# A minibinder against a bacterial FMN reductase

The target was an NADPH-dependent FMN reductase from Pseudomonadota, or possibly one domain of it.

Target sequence: MQVVSLSGSPSPRSRSAWLLEWAHKHLAPRAKTARQLNLRGLPAFSLLTADFRDPDLCSAIDAVLDADVVLVGTPVYKAAYSGLLKTFLDLLPQDALAGKVVLPLATGGSPVHLLAIDYALKPVLGALGARHLLDGVFVADSQMPPHDTLGYLPDDAVLARLERALAPLAAQWPALPHSTPSRLPITESA

The site centered on a helical stretch bearing the nonpolar side chains of Pro111, Val112, Leu114 and Leu115. Around it lay the loop at Ser110, the strand at Phe138, and charged residues including Asp118 and Arg161. The binder was a helical protein of 93 residues.

Starting binder: GGEEDGVDWNNVNAAAVLNLDDPFFRYLLFGDLEALDDPDDYYNAIAEGLMMYAMLMAMTPEQQQEFLRRLARALKRNDPDLHAKFIAYVKSR

A model of the two together, with the target as the first chain:
């Protein structure tokens, strides 16, 4: 399994990025390659001008094209996913997500913000050819209080729900030899 | 077909569901405000929840019923534990 995780958060400290990293690490025992892409770290001018000659941008696009599994994380902004995420998705070729398993993941101020997954994000992923689009995971900000050393400390019910959302991937790709069980991250980076 | 999840969505009493006096409906709009310790997060949650409520109150009853149906579908896919609570809440109204 080749896994890529796309973080659409513009913020260096982000609940959605934290959850995405947790999901990424949960899959790591099954991955031959695993790559986390913080889209806010890509060259902003190249993103906004669609500069396909930029090597950092090309490397990020190639990571998506080579993946079997794509995890997509975003805050909910204005009833949708982030503009940063959309800017990157616009640069992907037609059918870039065809043949891949895609998991959408979002955080927002309250439960009603989860509508952004089904009514804003999934239609764009579908237009990119995603036909194995998993049920998403939404977490309200209040379910993820900040923590001084761990970054955030989500409720056990949140992590159990995230594990259930990842279960189809675990069934399709068994753990590699010497893999460790999935654990809650002790430290966090945006 | 208005029936889905054992609810006849075309006959849901949307006014009884979209009720700010109910703690479950407040949770859907605002989240758990007491879990927020940053004042900016607290005030943003209130502002966003009140804006959503104002939008819902501007809808016709038929539009409110369709919103609730869409919310149920999204909950089923993206937060099935909360979906079960939401369906029970709607049925109790």
């Amino acid at each position: 399994m080749q896994v890529v995780s796309l973080s659409g958060s513009p913020s260096p400290r982000s609940r959605s990025a934290w959850l995405l990293e947790w999901a990424h690490k949960h899959l790591a025992p099954r991955a031959k390659t695993a790559r986390q892409l913080n889209l806010r770290g890509l060259p902003a001018f190249s993103l906004l001008t669609a500069d396909f000659r930029d090597p950092d941008l090309c490397s990020a696009i190639d990571a998506v094209l080579d993946a079997d599994v794509v995890l997509v994380g975003t805050p909910v902004y204005k009833a949708a996913y982030s503009g940063l995420l959309k800017t990157f998705l616009d640069l992907l070729p037609q059918d870039a997500l065809a043949g891949k398993v895609v998991l959408p993941l979002a955080t927002g101020g309250s439960p009603v913000h989860l509508l952004a997954i089904d009514y804003a994000l999934k239609p764009v992923l579908g237009a990119l050819g995603a036909r194995h689009l998993l049920d998403g995971v939404f977490v309200a900000d209040s379910q993820m209080p900040p923590h001084d050393t761990l970054g955030y400390l989500p409720d056990d019910a949140v992590l159990a729900r995230l594990e259930r959302a990842l279960a189809p991937l675990a069934a399709q790709w068994p753990a590699l030899p010497h893999s460790t069980p999935s654990r809650l991250p002790i430290t966090e980076s945006a | 077909g208005g029936e889905e999840d054992g609810v006849d969505w075309n006959n849901v009493n949307a006014a009884a569901v979209l009720n700010l006096d109910d703690p479950f409906f407040r949770y859907l709009l605002f989240g758990d405000l007491e879990a927020l310790d940053d004042p900016d997060d607290y005030y943003n949650a209130i502002a966003e929840g009140l804006m959503m409520y104002a939008m819902l109150m501007a809808m016709t009853p038929e539009q409110q019923q369709e919103f609730l149906r869409r919310l149920a579908r999204a909950l089923k896919r993206n937060d099935p534990d909360l979906h079960a609570k939401f369906i029970a809440y709607v049925k109790s109204r």

All structures and binding outcomes here were computed, and none was tested by experiment.

## The rim of the interface

The first candidate combined L36P, D37E, F67Y and P80S, and predicted binding was unchanged. Binder residue 67, in helix 3, lay against target Leu115 as either phenylalanine or tyrosine. Pro36 gave up the leucine's contact with target Ser142, while positions 37 and 80 only grazed the target before and after. The starting design remained the best design so far.

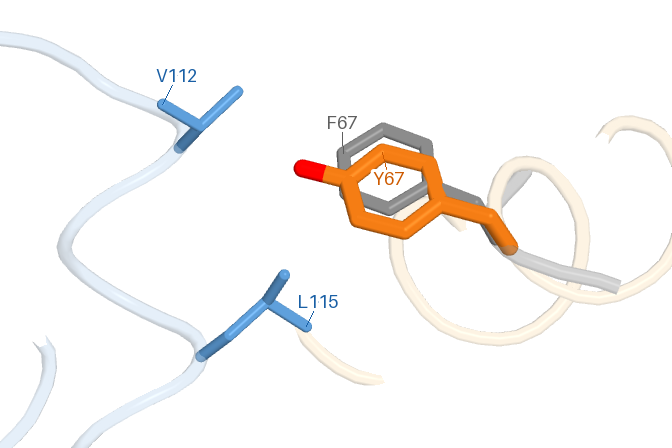
The F67Y swap beside target Val112 and Leu115, with the old side chain gray, the new one orange and target residues blue. Dashes in these pictures mark polar contacts in a single prediction; a bond that most other predictions lack is treated as absent in the text.

## Helix 3 and the loop after helix 1

N78D brought a large predicted loss. Binder Asn78, in helix 3, had nestled against target Leu114 and Ile117 and hydrogen-bonded to the Asp118 side chain and Gly136 backbone, while its own backbone bonded to Phe138 and Arg161. The variant could not be placed reliably on the target. Aspartate replaces a hydrogen-bond donor with a negative charge, which in this arrangement probably clashed with Asp118.

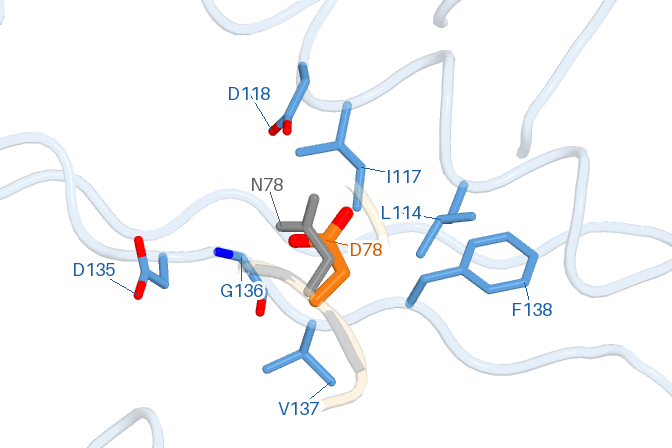
N78D laid onto the earlier design's pose, with target Leu114, Ile117, Asp118 and Asp135 through Phe138.

With G31A, predicted binding was reduced. Binder Gly31, in the loop after helix 1, had skirted target Gly109, Ser110, Pro111 and Ser142, whereas alanine pressed against Ser110. The extra contact did not pay, perhaps because space was tight or the loop needed glycine's backbone freedom.

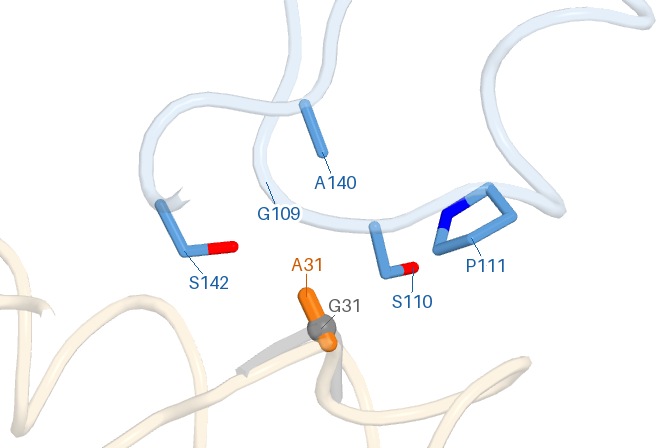
G31A near target Gly109, Ser110, Pro111, Ala140 and Ser142.

A candidate carrying L36K, R70L, N78T and L82K was expected to be a much weaker binder, and its position on the target was uncertain. The swaps altered the binder side chains that had met target Ser142, Tyr119, Asp118 and Pro111, respectively. Threonine's shorter reach or a lysine charge beside nonpolar Pro111 could have hurt, but no swap could be singled out.

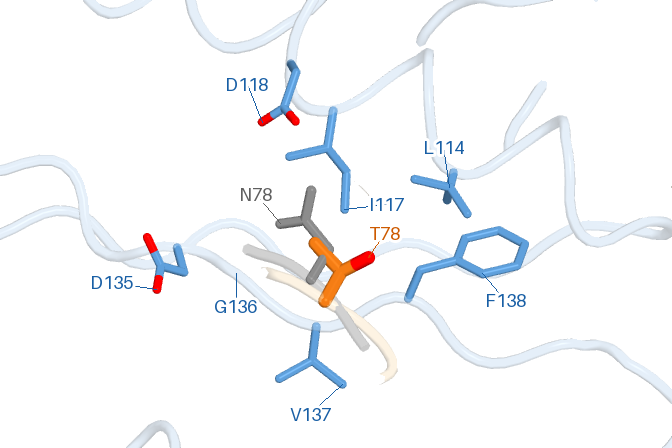
N78T with target Leu114, Ile117, Asp118 and Asp135 through Phe138.

G31W was computed to be strongly unfavorable. Where the binder's glycine had slipped past the target's Ser110 loop, tryptophan left no dependable model of the complex. Since alanine had already cost something, the larger loss suggested a shortage of room.

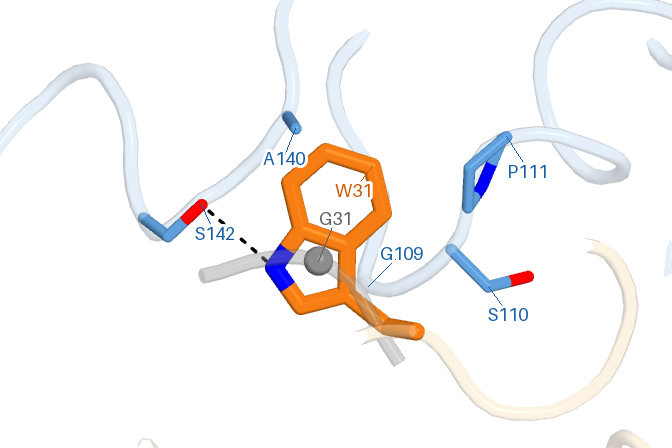
G31W near target Gly109, Ser110, Pro111, Ala140 and Ser142.

Predicted binding held steady with R73H. In binder helix 3, arginine and histidine alike only brushed target Asp118 and Tyr119, so there was apparently little to lose. The starting design was still retained.

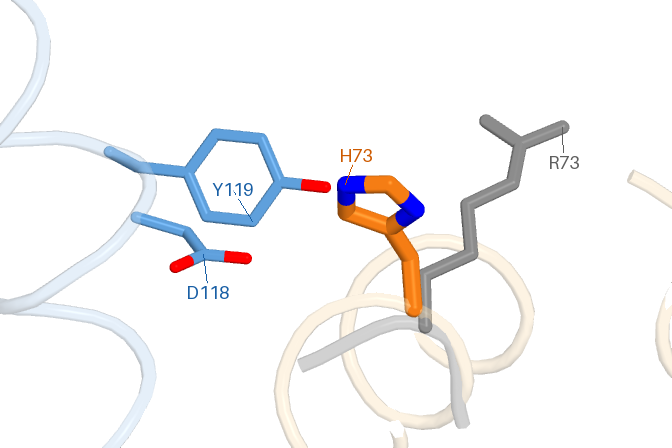
R73H beside target Asp118 and Tyr119.

## The nonpolar center and its polar border

Together, Y27F, L28F, L29G and L71F produced a large predicted loss. In binder helix 1, Tyr27 and Leu28 had covered target Pro111, Leu29 had touched Val112, and the leucines' backbones had formed hydrogen bonds in the Ser110 to Val112 segment. Binder Leu71 had rested on Val112 and Leu115. No trustworthy arrangement emerged for the variant. Bulkier rings and a flexible glycine may have spoiled this close fit, though their effects could not be separated.

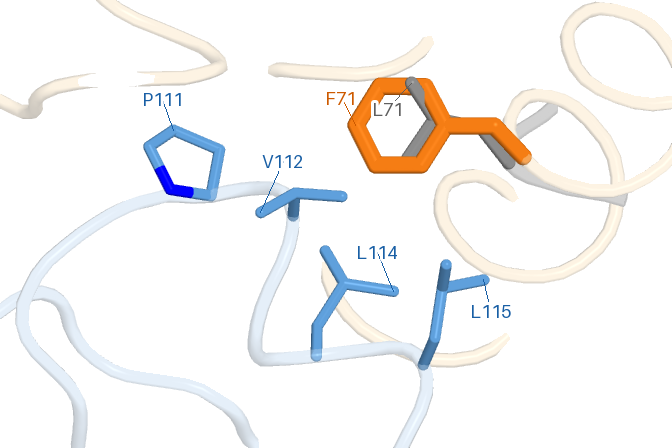
L71F with target Pro111, Val112, Leu114 and Leu115.

N78Q improved predicted binding and became the best design so far. Binder Gln78 kept the contacts with target Leu114 and Ile117 and the backbone bond to Arg161, but lacked asparagine's bonds to Asp118, Gly136 and Phe138. Elsewhere, binder Phe67 gained contact with Val112 and Leu71 lost Leu115. The longer neutral amide may have let helix 3 settle better, but the contacts alone did not explain the gain.

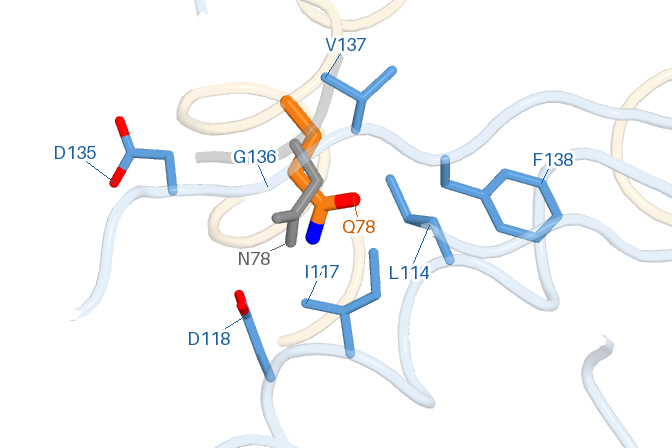
N78Q with target Leu114, Ile117, Asp118 and Asp135 through Phe138.

## The amino-terminal loop

G6D made no difference to predicted binding and was not kept. Neither residue at this position near the binder's amino terminus had lasting contact with the target.

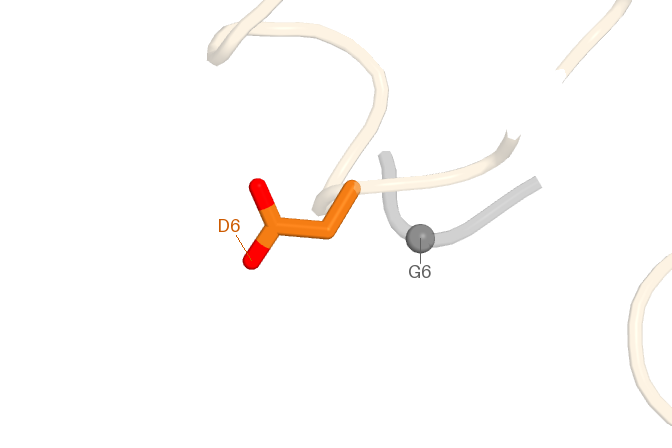
G6D, with no target residue close enough to be drawn.

## Charged contacts and nonpolar neighbors

The combination of D41E, R70K, A74I and R77A was computed to be highly unfavorable, leaving the binding geometry unresolved. Binder Asp41 and Arg77 had formed salt bridges with target Arg15 and Asp118, respectively, while Arg70 had leaned on Tyr119 and Ala74 on Leu114. Crowding by branched isoleucine and removal of the Arg77 charge were both plausible, unproven causes.

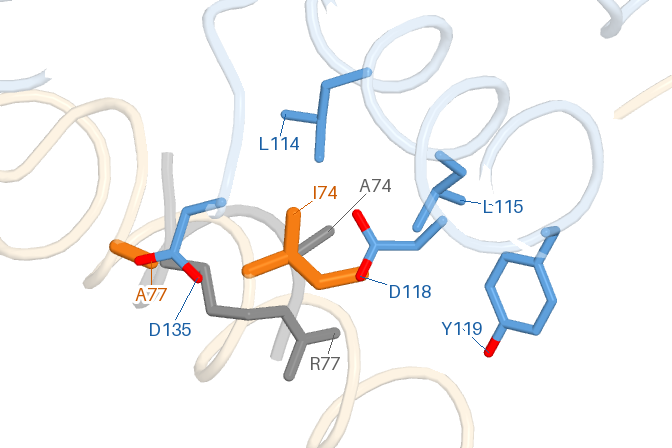
A74I and R77A with target Leu114, Leu115, Asp118, Tyr119 and Asp135.

L29F gave a predicted gain and joined Gln78 in the best design so far. By this stage binder Leu29 had retained only its backbone hydrogen bond to target Ser110. Phenylalanine preserved that bond and restored contact with Val112, probably because its broad ring covered the nonpolar surface better. Binder Gln78 also gained a hydrogen bond to the Leu114 backbone, while Ala35 lost touch with Ser142.

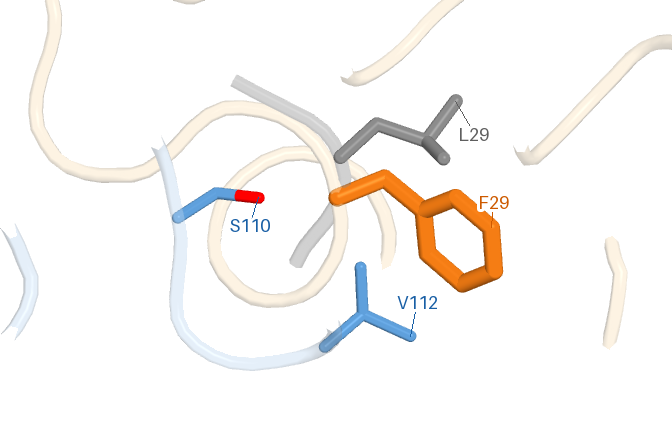
L29F beside target Ser110 and Val112.

Q78D sharply reduced predicted binding. In the best design so far, binder Gln78 lay against target Leu114 and Ile117 and hydrogen-bonded to both the Leu114 backbone and Asp118. The aspartate variant had no reliable placement. As with N78D, a carboxylate seemed ill suited to these surroundings, whose oxygen atoms called for a donor.

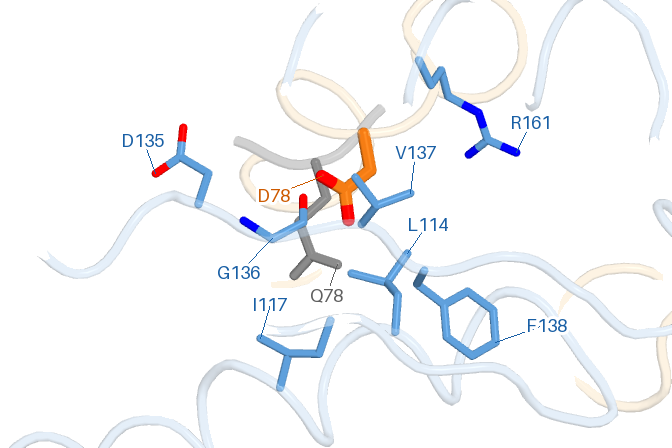
Q78D with target Leu114, Ile117, Asp135 through Phe138, and Arg161.

## The faces of helices 2 and 3

The E48K candidate was expected to be a weaker binder. Glu48, in binder helix 2, had rested against target His113, which lysine scarcely reached. Binder Met52 also lost His113, and Gln78 lost its bond to the Leu114 backbone. Although binder Asp41 no longer sat close to the like-charged target Asp141, the charge reversal appeared to loosen the fit overall.

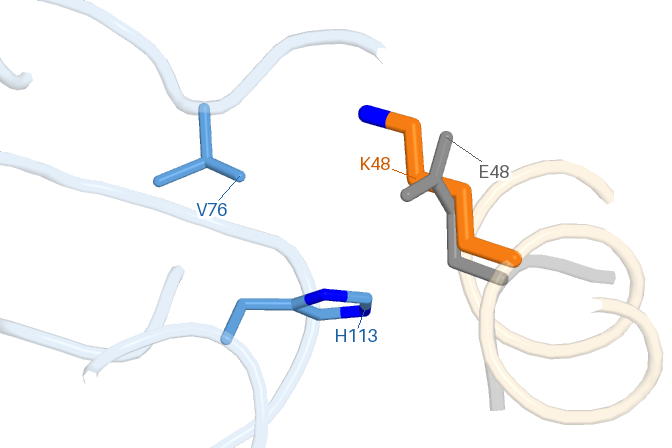
E48K near target Val76 and His113.

F30I, D41L, R70K and R77K left predicted binding essentially unchanged and were not carried forward. Binder position 30 stayed marginal, and Leu41 gave up both the salt bridge to target Arg15 and the repulsion from Asp141. The lysines reproduced the arginines' contacts, including Tyr119 at position 70 and the Asp118 salt bridge at 77. Elsewhere, binder Leu28 and Ala35 regained nonpolar contacts while Asp32 and Gln78 lost hydrogen bonds, so gains and losses may have canceled.

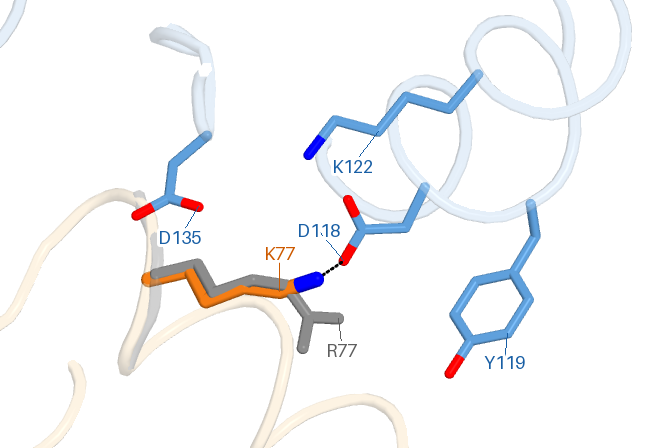
R77K with target Asp118, Tyr119, Lys122 and Asp135.

With M52W, A74G, R77L and Q78D, predicted binding was improved, and the binder shifted on the target. In helix 2, Met52 had touched target Val112 and His113; the larger Trp52 also reached Ala79, Leu115 and Ala116. Binder Met51 and Met55 now met target Lys78 and Ala79, while Asp32 and Leu36 left Ser142.

In binder helix 3, Gly74 largely withdrew from target Leu114. Leu77 kept contact with Asp135 and bonded through its backbone to Arg161 and Arg164, shedding both arginine's salt bridge to Asp118 and its closeness to positive Lys122. Asp78 exchanged glutamine's partners for a hydrogen bond to the Phe138 backbone and a salt bridge with Arg161. The shift presumably gave aspartate, so costly on its own, a complementary environment, but no single swap could be credited.

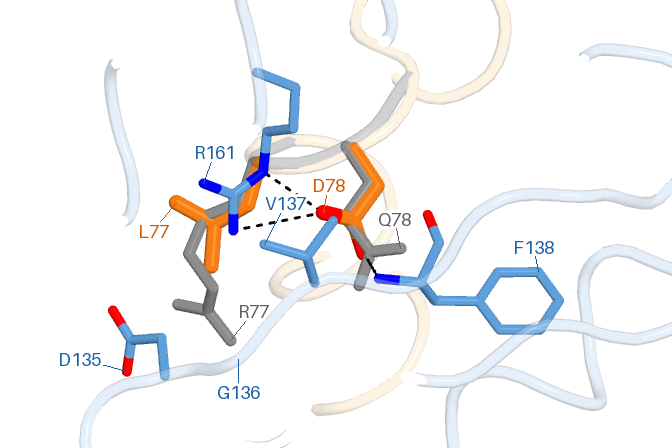
Q78D and R77L, with the old binder laid onto the new pose, beside target Asp135 through Phe138 and Arg161.

## The assembled interface

This candidate was the best overall, with a confidently modelled interface and a large predicted gain over the start. It carried L29F, M52W, A74G, R77L and N78D, the last by way of glutamine.

Final binder: GGEEDGVDWNNVNAAAVLNLDDPFFRYLFFGDLEALDDPDDYYNAIAEGLMWYAMLMAMTPEQQQEFLRRLARGLKLDDPDLHAKFIAYVKSR

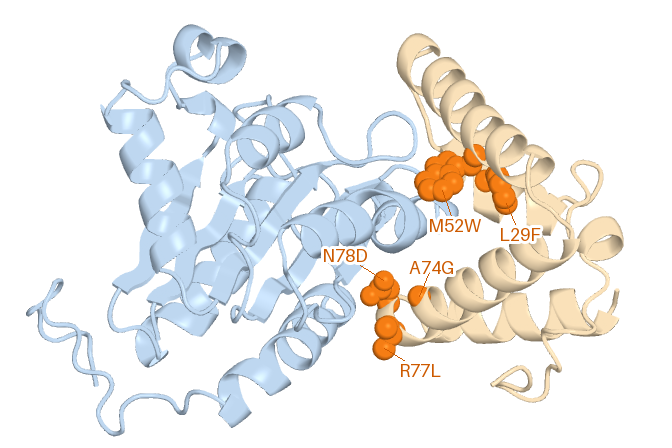
The final complex, with the target pale blue, the binder pale orange and side chains that differ from the start as orange spheres.

The predictions favored nonpolar coverage of the target's Pro111 to Leu115 stretch. Binder Tyr27, Leu28 and Leu82 covered Pro111, aromatic residues at 29, 52 and 67 met Val112, and Leu71 and Leu75 lay against Leu114. Backbone hydrogen bonds from binder positions 28 and 29 held the Ser110 to Val112 segment.

Around this center, the favored design paired opposite charges: binder Glu48 with target Lys78, Arg70 with Asp118, Arg73 with Asp135, and Asp78 with Arg161. Binder position 78 depended on context, preferring a neutral amide when it faced Asp118 and accepting aspartate in the shifted arrangement, alongside Trp52, Gly74 and Leu77. The predictions argued against introducing that aspartate alone, placing lysine at binder position 48, or adding bulk at Gly31.